Side-chain swaps in a nanobody against a TonB C-terminal domain

The target was a TonB C-terminal domain-containing protein from Burkholderiaceae: MLATKTISFNELKQLDCQIPQPVYPRKSKRLDQEGVVVLKVTIGANGHVVAAAVSKSSGFPLLDAAAVDALRVGQCHPYVDGGLPRQVQALQAIAFRLND

The starting binder was a 126-residue nanobody: EVQLVESGGGLVQAGDSLRLSCTASGRTSLILSTAWFRQAPGKEREFVSVINLWIGGTDYADSVRGRFSISADSAKNTVYLQMNSLKPEDTAVYYCAVPRFNRAGPVTDPSEYSHWGQGTQVTVSS

Predicted complex (target, then binder):
């Protein structure tokens, strides 16, 4: 019933999301592929991530897919608006960096 | 392979302003965010402010909110901390840092940061 609300990344931080570390694809490591993926993440009223879509590609499909896969299984505290949990969306950025 | 250098510290009077700079070099295209921390003598490093370089969000510790402002100049690989209305309590070594790995928004725990500058001293006399 309630429309999806866009929240700030400060508000997203307050949801304390548990997102697994993205798996760095083996082919990407072998090819020295690195980059940043920006994603639009939709968090359902129960706090579970229900969608993750690439907003800005890293330039490498394997890295983009790894980021989506990690966010899709994320779990957060529900966003509460006026005492009622609701579905929200926010931007998230994930970096794939070979160390170091 | 990221190096951070702070500058702009000094001795000032209470009520003065000061601007710190944090210039990044090396593999800077992968930096998601840059934070400022400070450490007063005998205290632990504490969060001051953070900016997300890809999404543009900022956050501040309550003790500095409204007095300090963080900004970035991507062309110069530099993040600034503008410090207004300085108080003796702001006396500390100020460090800039970049996180180990960002999964969600800004983090305030120093243990989440992998690269640190050497620090710049800010001293505010009464």

Residues are numbered sequentially along each chain, not by an antibody scheme. The site spanned the target's helical Phe9, Asn10 and Lys13, strands carrying Val36 and Leu91 to Ala95, and nearby loops. The binder's CDR1 met target Glu34, Val36 and Arg97, CDR2 reached from target Phe9 to Leu91, and CDR3 touched target Lys13 and Gln21. All structures and binding changes here were computed, not measured in a lab. Swaps name binder residues, and each variant was compared with its parent, the best design up to that point.

Ile55Leu/Thr58Asp altered two CDR2 residues: Ile55 lay against target Leu91 and Gln92, and Thr58 made a backbone hydrogen bond with target Asn10. With these swaps, predicted affinity fell. No reliable pose emerged, so neither swap could be singled out.

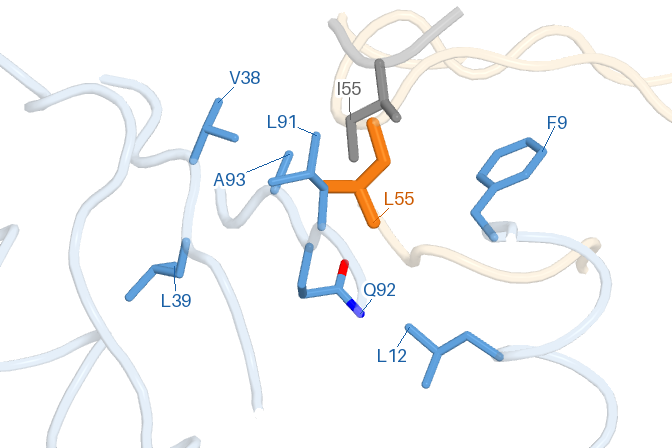
Ile55Leu on the parent's pose near target Phe9, Val38 and Leu91, with the old side chain gray, the new one orange and target residues blue. In every panel, a dashed line is a polar contact in that particular model; only those that persist from model to model count as bonds in the text.

In Ile55Lys/Phe101Gly/Arg103Tyr, Ile55 was replaced along with two CDR3 residues, of which Phe101 rested on target Gln21 and Arg103 grazed it. The predicted verdict was neutral. Lys55 only brushed target Leu91, Gly101 made a backbone hydrogen bond with target Asp100, and Tyr103 found no stable partner. Binder Trp54 moved from target Val36 to Val38, Leu91 and Ala93, perhaps compensating for the lost isoleucine. The parent was kept.

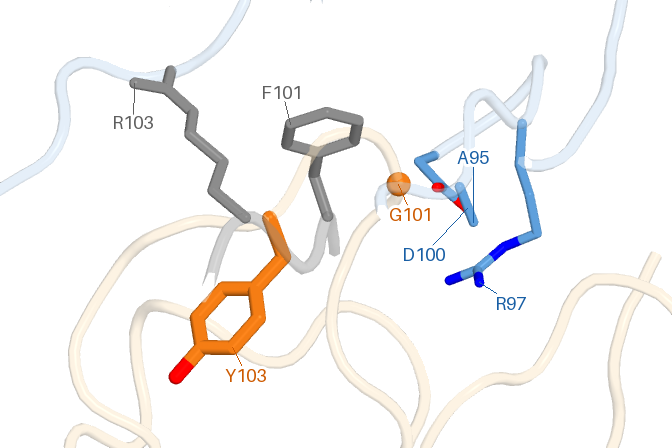
Phe101Gly and Arg103Tyr near target Ala95, Arg97 and Asp100, with the parent laid onto the variant's pose.

Thr34Met/Gly57Ala changed a CDR1 residue with no lasting target contact and a CDR2 glycine that skimmed target Phe9. This variant far outperformed the parent in predicted binding and replaced it. Ala57 packed against the Phe9 ring, and binder Arg27 gained packing and a backbone hydrogen bond with target Arg97 despite their like charges, while binder Thr58 lost its bond to target Asn10. The added methyl may have helped, but so may Met34, which stayed off the target and could have steadied the loops from within.

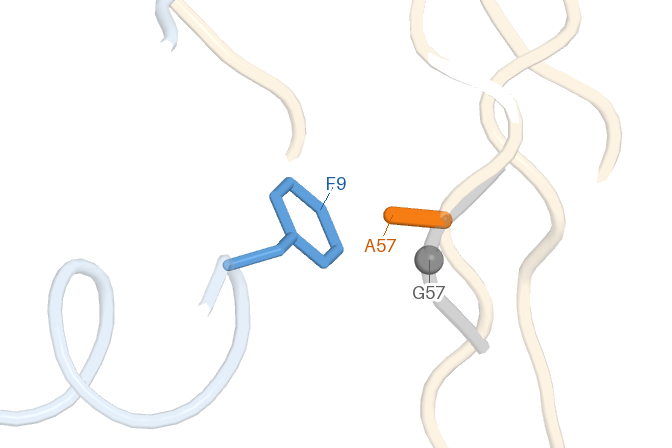
Gly57Ala beside target Phe9.

Arg100Glu/Val107Thr modified two CDR3 residues that had no consistent contact with the target. Modelled affinity dropped sharply. The variant had no dependable pose, and the parent's contacts did not explain the loss.

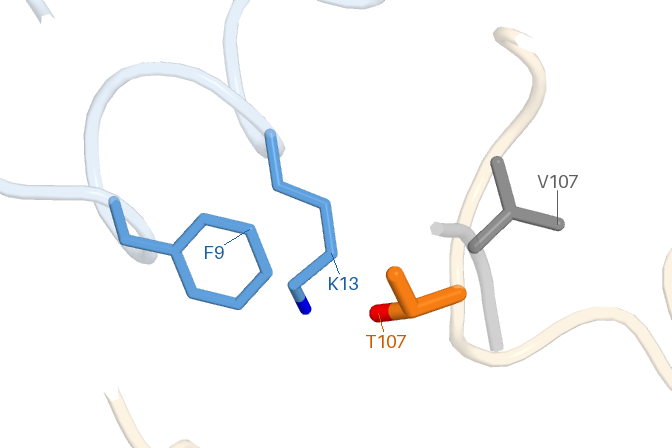
Val107Thr on the parent's pose near target Phe9 and Lys13.

Asp59Ser/Gly105His replaced an aspartate lying against target Phe9 and Asn10 and a glycine just touching target Gln92. The computed verdict was a large loss. No pose was trustworthy. Serine may have been too short to reach the helix, or histidine too bulky for the glycine's place.

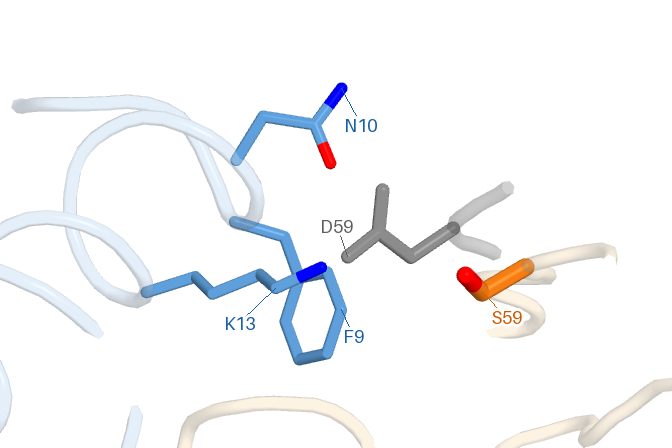
Asp59Ser near target Phe9, Asn10 and Lys13.

Asn102Phe/Thr108Val changed two polar CDR3 residues. Asn102 packed against target Tyr24, paired backbone to backbone with target Ala95 and hydrogen-bonded to the backbone of target Arg97; Thr108 leaned on target Lys13. The variant ranked far below the parent in predicted binding, without a settled pose. A phenyl ring cannot make an amide's hydrogen bonds, a plausible cause, though valine also removed a hydroxyl.

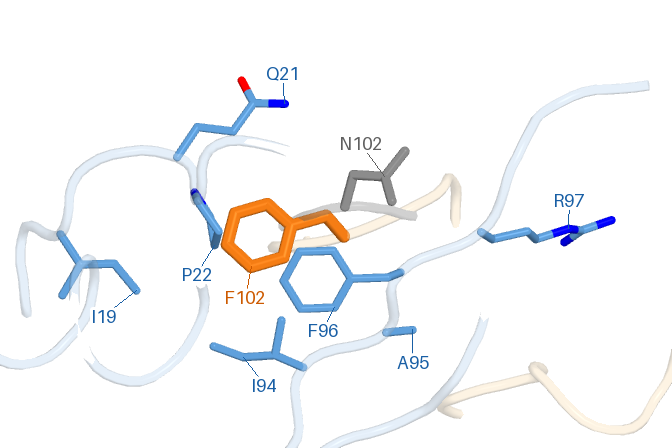
Asn102Phe near target Gln21, Ala95 and Arg97.

Leu30Gly/Ala57Gly removed a CDR1 leucine that covered target Glu34, Gly35, Val36 and Arg97, and the methyl against target Phe9. Expected affinity fell steeply, and the binder could not be placed reliably. Losing the broad leucine contact seemed the likelier cause, since glycine supplies no packing and loosens a loop.

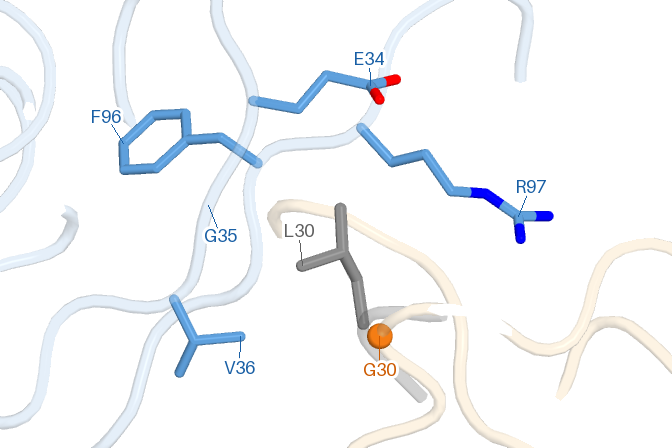
Leu30Gly on the parent's pose near target Glu34, Val36 and Arg97.

Asn52Met/Val107Thr swapped a CDR2 asparagine that by now only grazed target Ala93, along with the noncontacting Val107. The predicted verdict was a gain, and this became the parent. Met52 packed against target Phe9, while Thr107 made no stable contact. Binder Trp54 shifted from target Val36 to Val38, Leu91 and Gln92, and binder Ile55 let go of Leu91. A flexible, sulfur-containing side chain suits an aromatic face, so methionine probably contributed, though it was not tested alone.

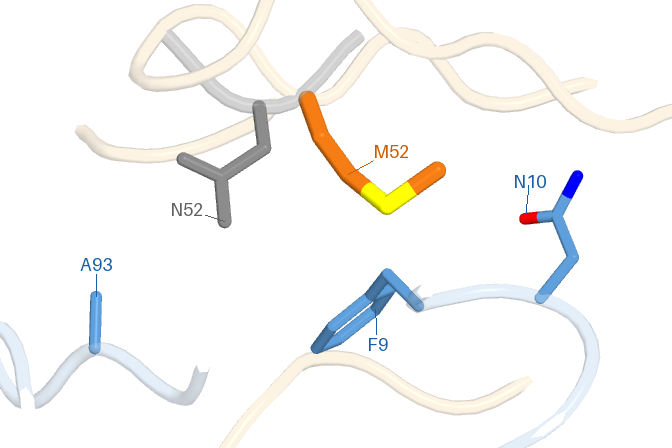
Asn52Met near target Phe9, Asn10 and Ala93.

Pro99Asn/Phe101Asn/Pro106Lys altered CDR3, where Pro99 stood clear of the target, Phe101 now lay against target Ala95, Arg97 and Asp100, and Pro106 against target Phe9. It underperformed the parent in modelled binding. The pose shifted, none of the new residues held a contact, and binder Arg27 left target Arg97, although binder Asp59 gained a hydrogen bond to target Asn10. Lost packing, or a looser loop without its prolines, may have been responsible.

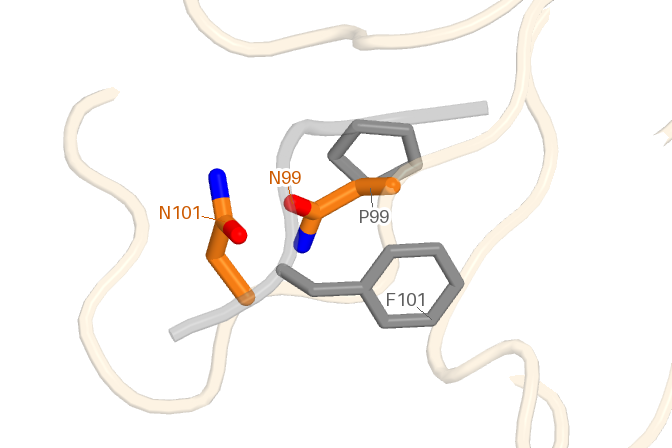
Phe101Asn and Pro99Asn, with the parent laid onto the variant's pose and no target residue close enough to draw.

Ala57Gly/Ala104Val changed Ala57, which no longer had a steady contact, and Ala104, which nestled against target Ile19, Gln92 and Ile94. Predicted affinity fell a long way, and no credible pose remained. A branched valine may have been too large for that snug position.

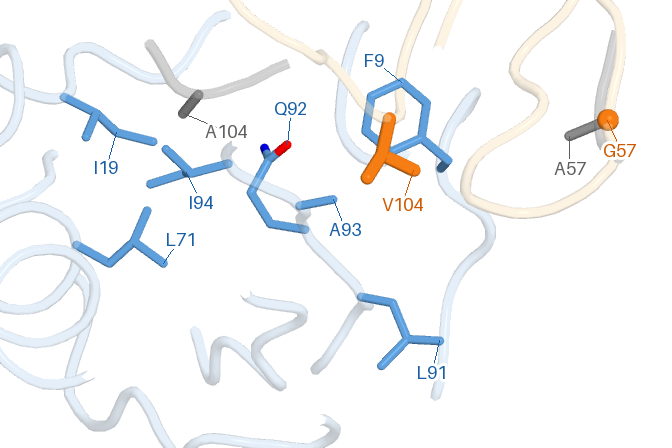
Ala104Val and Ala57Gly on the parent's pose, with target Phe9, Ile19, Gln92 and Ile94.

Arg100Glu/Ala104Val paired the same swap at that strand-facing alanine with a charge reversal at the noncontacting Arg100. The computed verdict was a large loss. Neither new residue held the target, and binder Trp54 slid back to target Val36. Two large losses sharing Val104 suggested that it fitted poorly, though both partner swaps had also appeared in other losses.

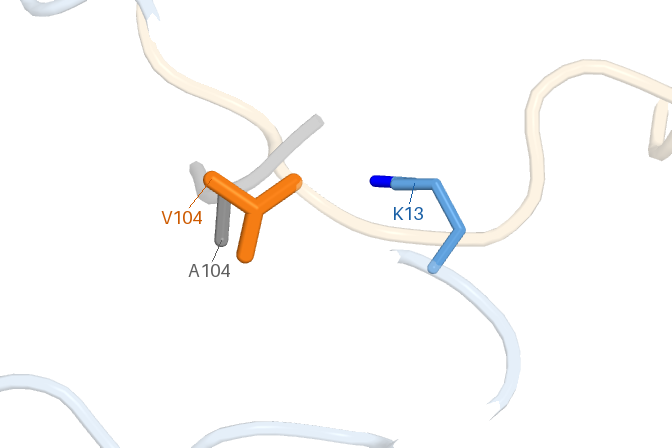
Ala104Val near target Lys13, with the parent laid onto the variant's pose.

Pro99Asn/Ser114Asp replaced two CDR3 residues that did not engage the target. The variant roughly matched the parent in predicted binding and was not kept. The pose moved, and binder Leu30 took over from Arg27 in making a backbone hydrogen bond with target Arg97. Asn99 thus looked tolerable, pointing to position 101 or 106 for the earlier triple swap's loss.

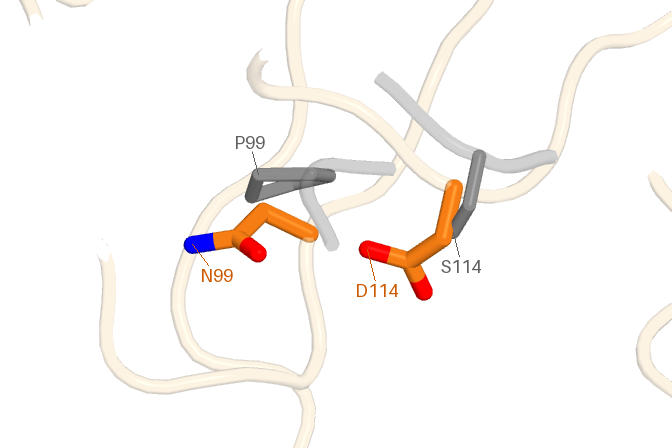
Pro99Asn and Ser114Asp, with the parent laid onto the variant's pose and no target residue close enough to draw.

Thr58Arg/Asn102Arg changed Thr58, again making a backbone hydrogen bond with target Asn10, and Asn102, still bonded to target Ala95 and Arg97. Modelled affinity declined steeply. Arg58 had no stable contact, Arg102 merely brushed target Pro22 and Asp100, and binder Leu32 came off target Ala93 and Ile94. Like phenylalanine, arginine was probably too large to sit where asparagine had met the strand.

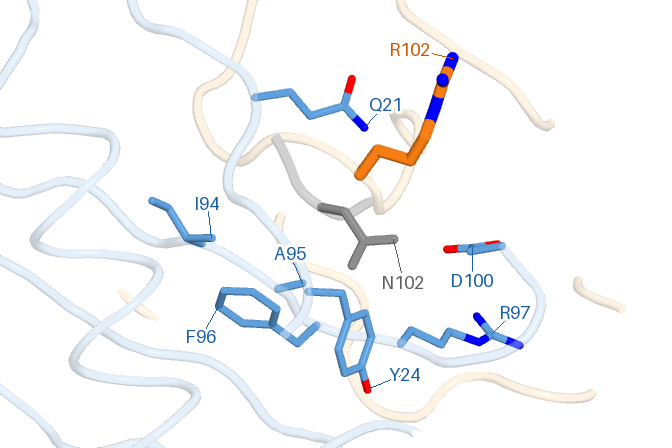
Asn102Arg near target Tyr24, Ala95, Arg97 and Asp100.

Ala57Gly/Arg100Glu/Phe101Glu replaced two noncontacting residues and the phenylalanine lying against target Ala95, Arg97 and Asp100. The predicted verdict was a gain, making this the parent. In a shifted pose, Glu101 and binder Leu30 made backbone hydrogen bonds with target Arg97, which binder Arg27 left, and binder Trp54 added target Val36 and Lys56. Gly57 grazed target Phe9, and Glu100 stayed off the target. A more acidic loop may have suited Arg97, although no salt bridge to it appeared. Gly57 and Glu100 had each featured in two large losses, so their effects evidently depended on the accompanying swaps.

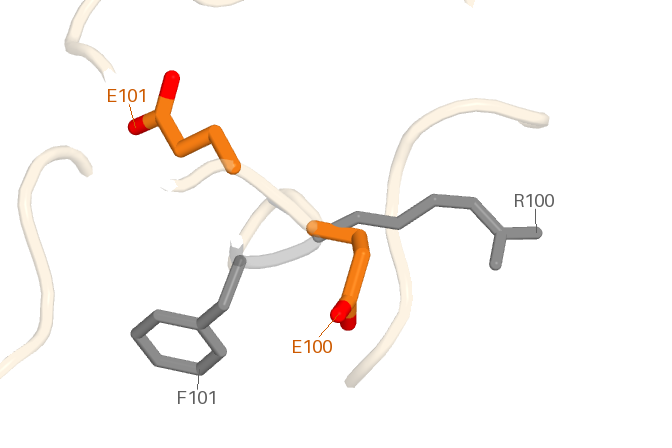
Phe101Glu and Arg100Glu, with the parent laid onto the variant's pose and no target residue close enough to draw.

Arg27Tyr/Asp59Asn neutralized two charges: Arg27 formed a salt bridge with target Glu34, and Asp59 packed against and hydrogen-bonded to target Asn10. The variant fell far short of the parent in expected binding and gave no reliable pose. Tyrosine cannot form that salt bridge, and asparagine may be a weaker hydrogen-bond acceptor than aspartate, so either could have mattered.

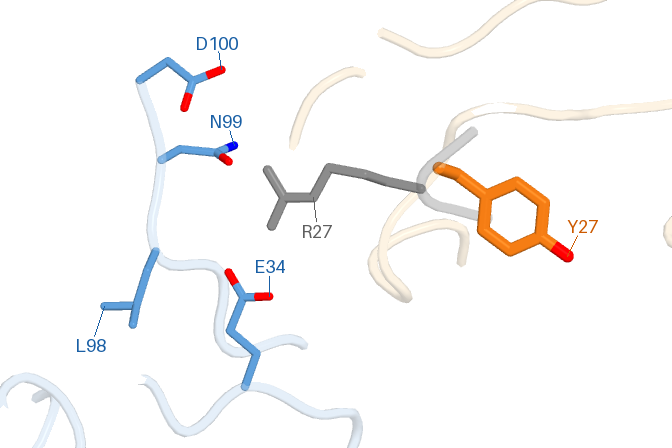
Arg27Tyr on the parent's pose near target Glu34, Leu98 and Asp100.

Ile55Phe/Asp59Glu/Gly105Arg enlarged three residues. Ile55 lay along target Leu91, Gln92 and Ala93, Asp59 held target Asn10, and Gly105 skimmed target Lys13. Predicted affinity dropped heavily. Phe55 also reached target Phe9 and Val38, Glu59 traded Asn10 for a salt bridge with Lys13, and Arg105 made only glancing contacts. Meanwhile binder Asn102, Ala104 and Pro106 lost contacts with target Arg97, Ala93 and Lys13, respectively. The extra bulk probably pushed CDR3 out of place, outweighing the new contacts.

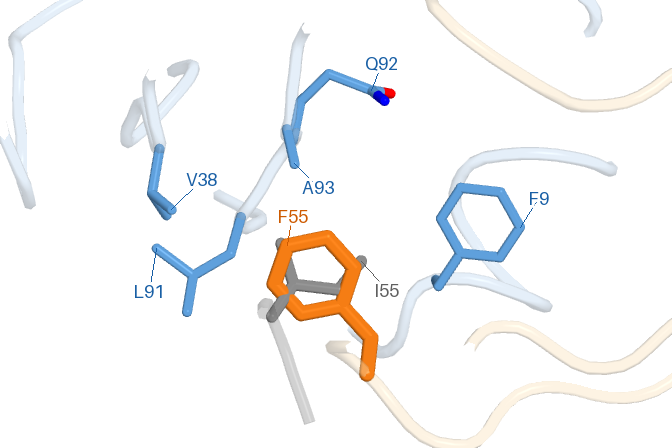
Ile55Phe among target Phe9, Val38, Leu91, Gln92 and Ala93.

The best design overall carried Thr34Met/Asn52Met/Arg100Glu/Phe101Glu/Val107Thr, with position 57 back at glycine. It was predicted to bind far better than the start, through a confidently modelled interface: EVQLVESGGGLVQAGDSLRLSCTASGRTSLILSMAWFRQAPGKEREFVSVIMLWIGGTDYADSVRGRFSISADSAKNTVYLQMNSLKPEDTAVYYCAVPEENRAGPTTDPSEYSHWGQGTQVTVSS

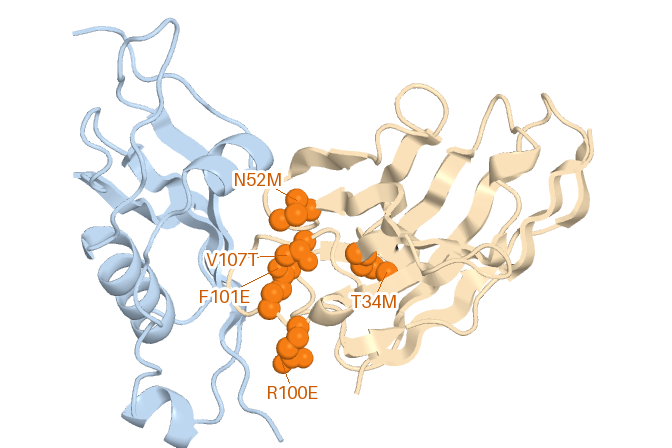
The final complex, with the target pale blue, the binder pale orange and side chains that differ from the start as orange spheres.

The predictions favored a binder whose CDR3 lay close along the target's Gln92 to Arg97 stretch. Binder Asn102 and Ala104 paired with the backbone of target Ala95 and Ala93, Glu101 made a backbone hydrogen bond with target Arg97, and Arg103 packed against target Ile19, Gln92 and Ile94. This loop appeared to need a compact amide at 102, a small side chain at 104 and glycine at 105, since every variant that enlarged one of them was a large predicted loss.

Around that loop, the predictions favored nonpolar cover: binder Leu30 and Leu32 over target Gly35, Val36 and Ala95, Met52 on target Phe9, Trp54 on target Val36 and Val38, and Ile55 along target Leu91 to Ala93, though a variant with Lys55 held level. At the edges they favored arginine at 27 for target Glu34 and aspartate at 59 for target Asn10, where variants with serine, asparagine or glutamate all lost heavily. They argued against stripping Leu30, placing a charge at 58, or adding bulk at the expense of CDR3's hydrogen bonds. Because swaps always came in groups, each of these preferences remains an inference.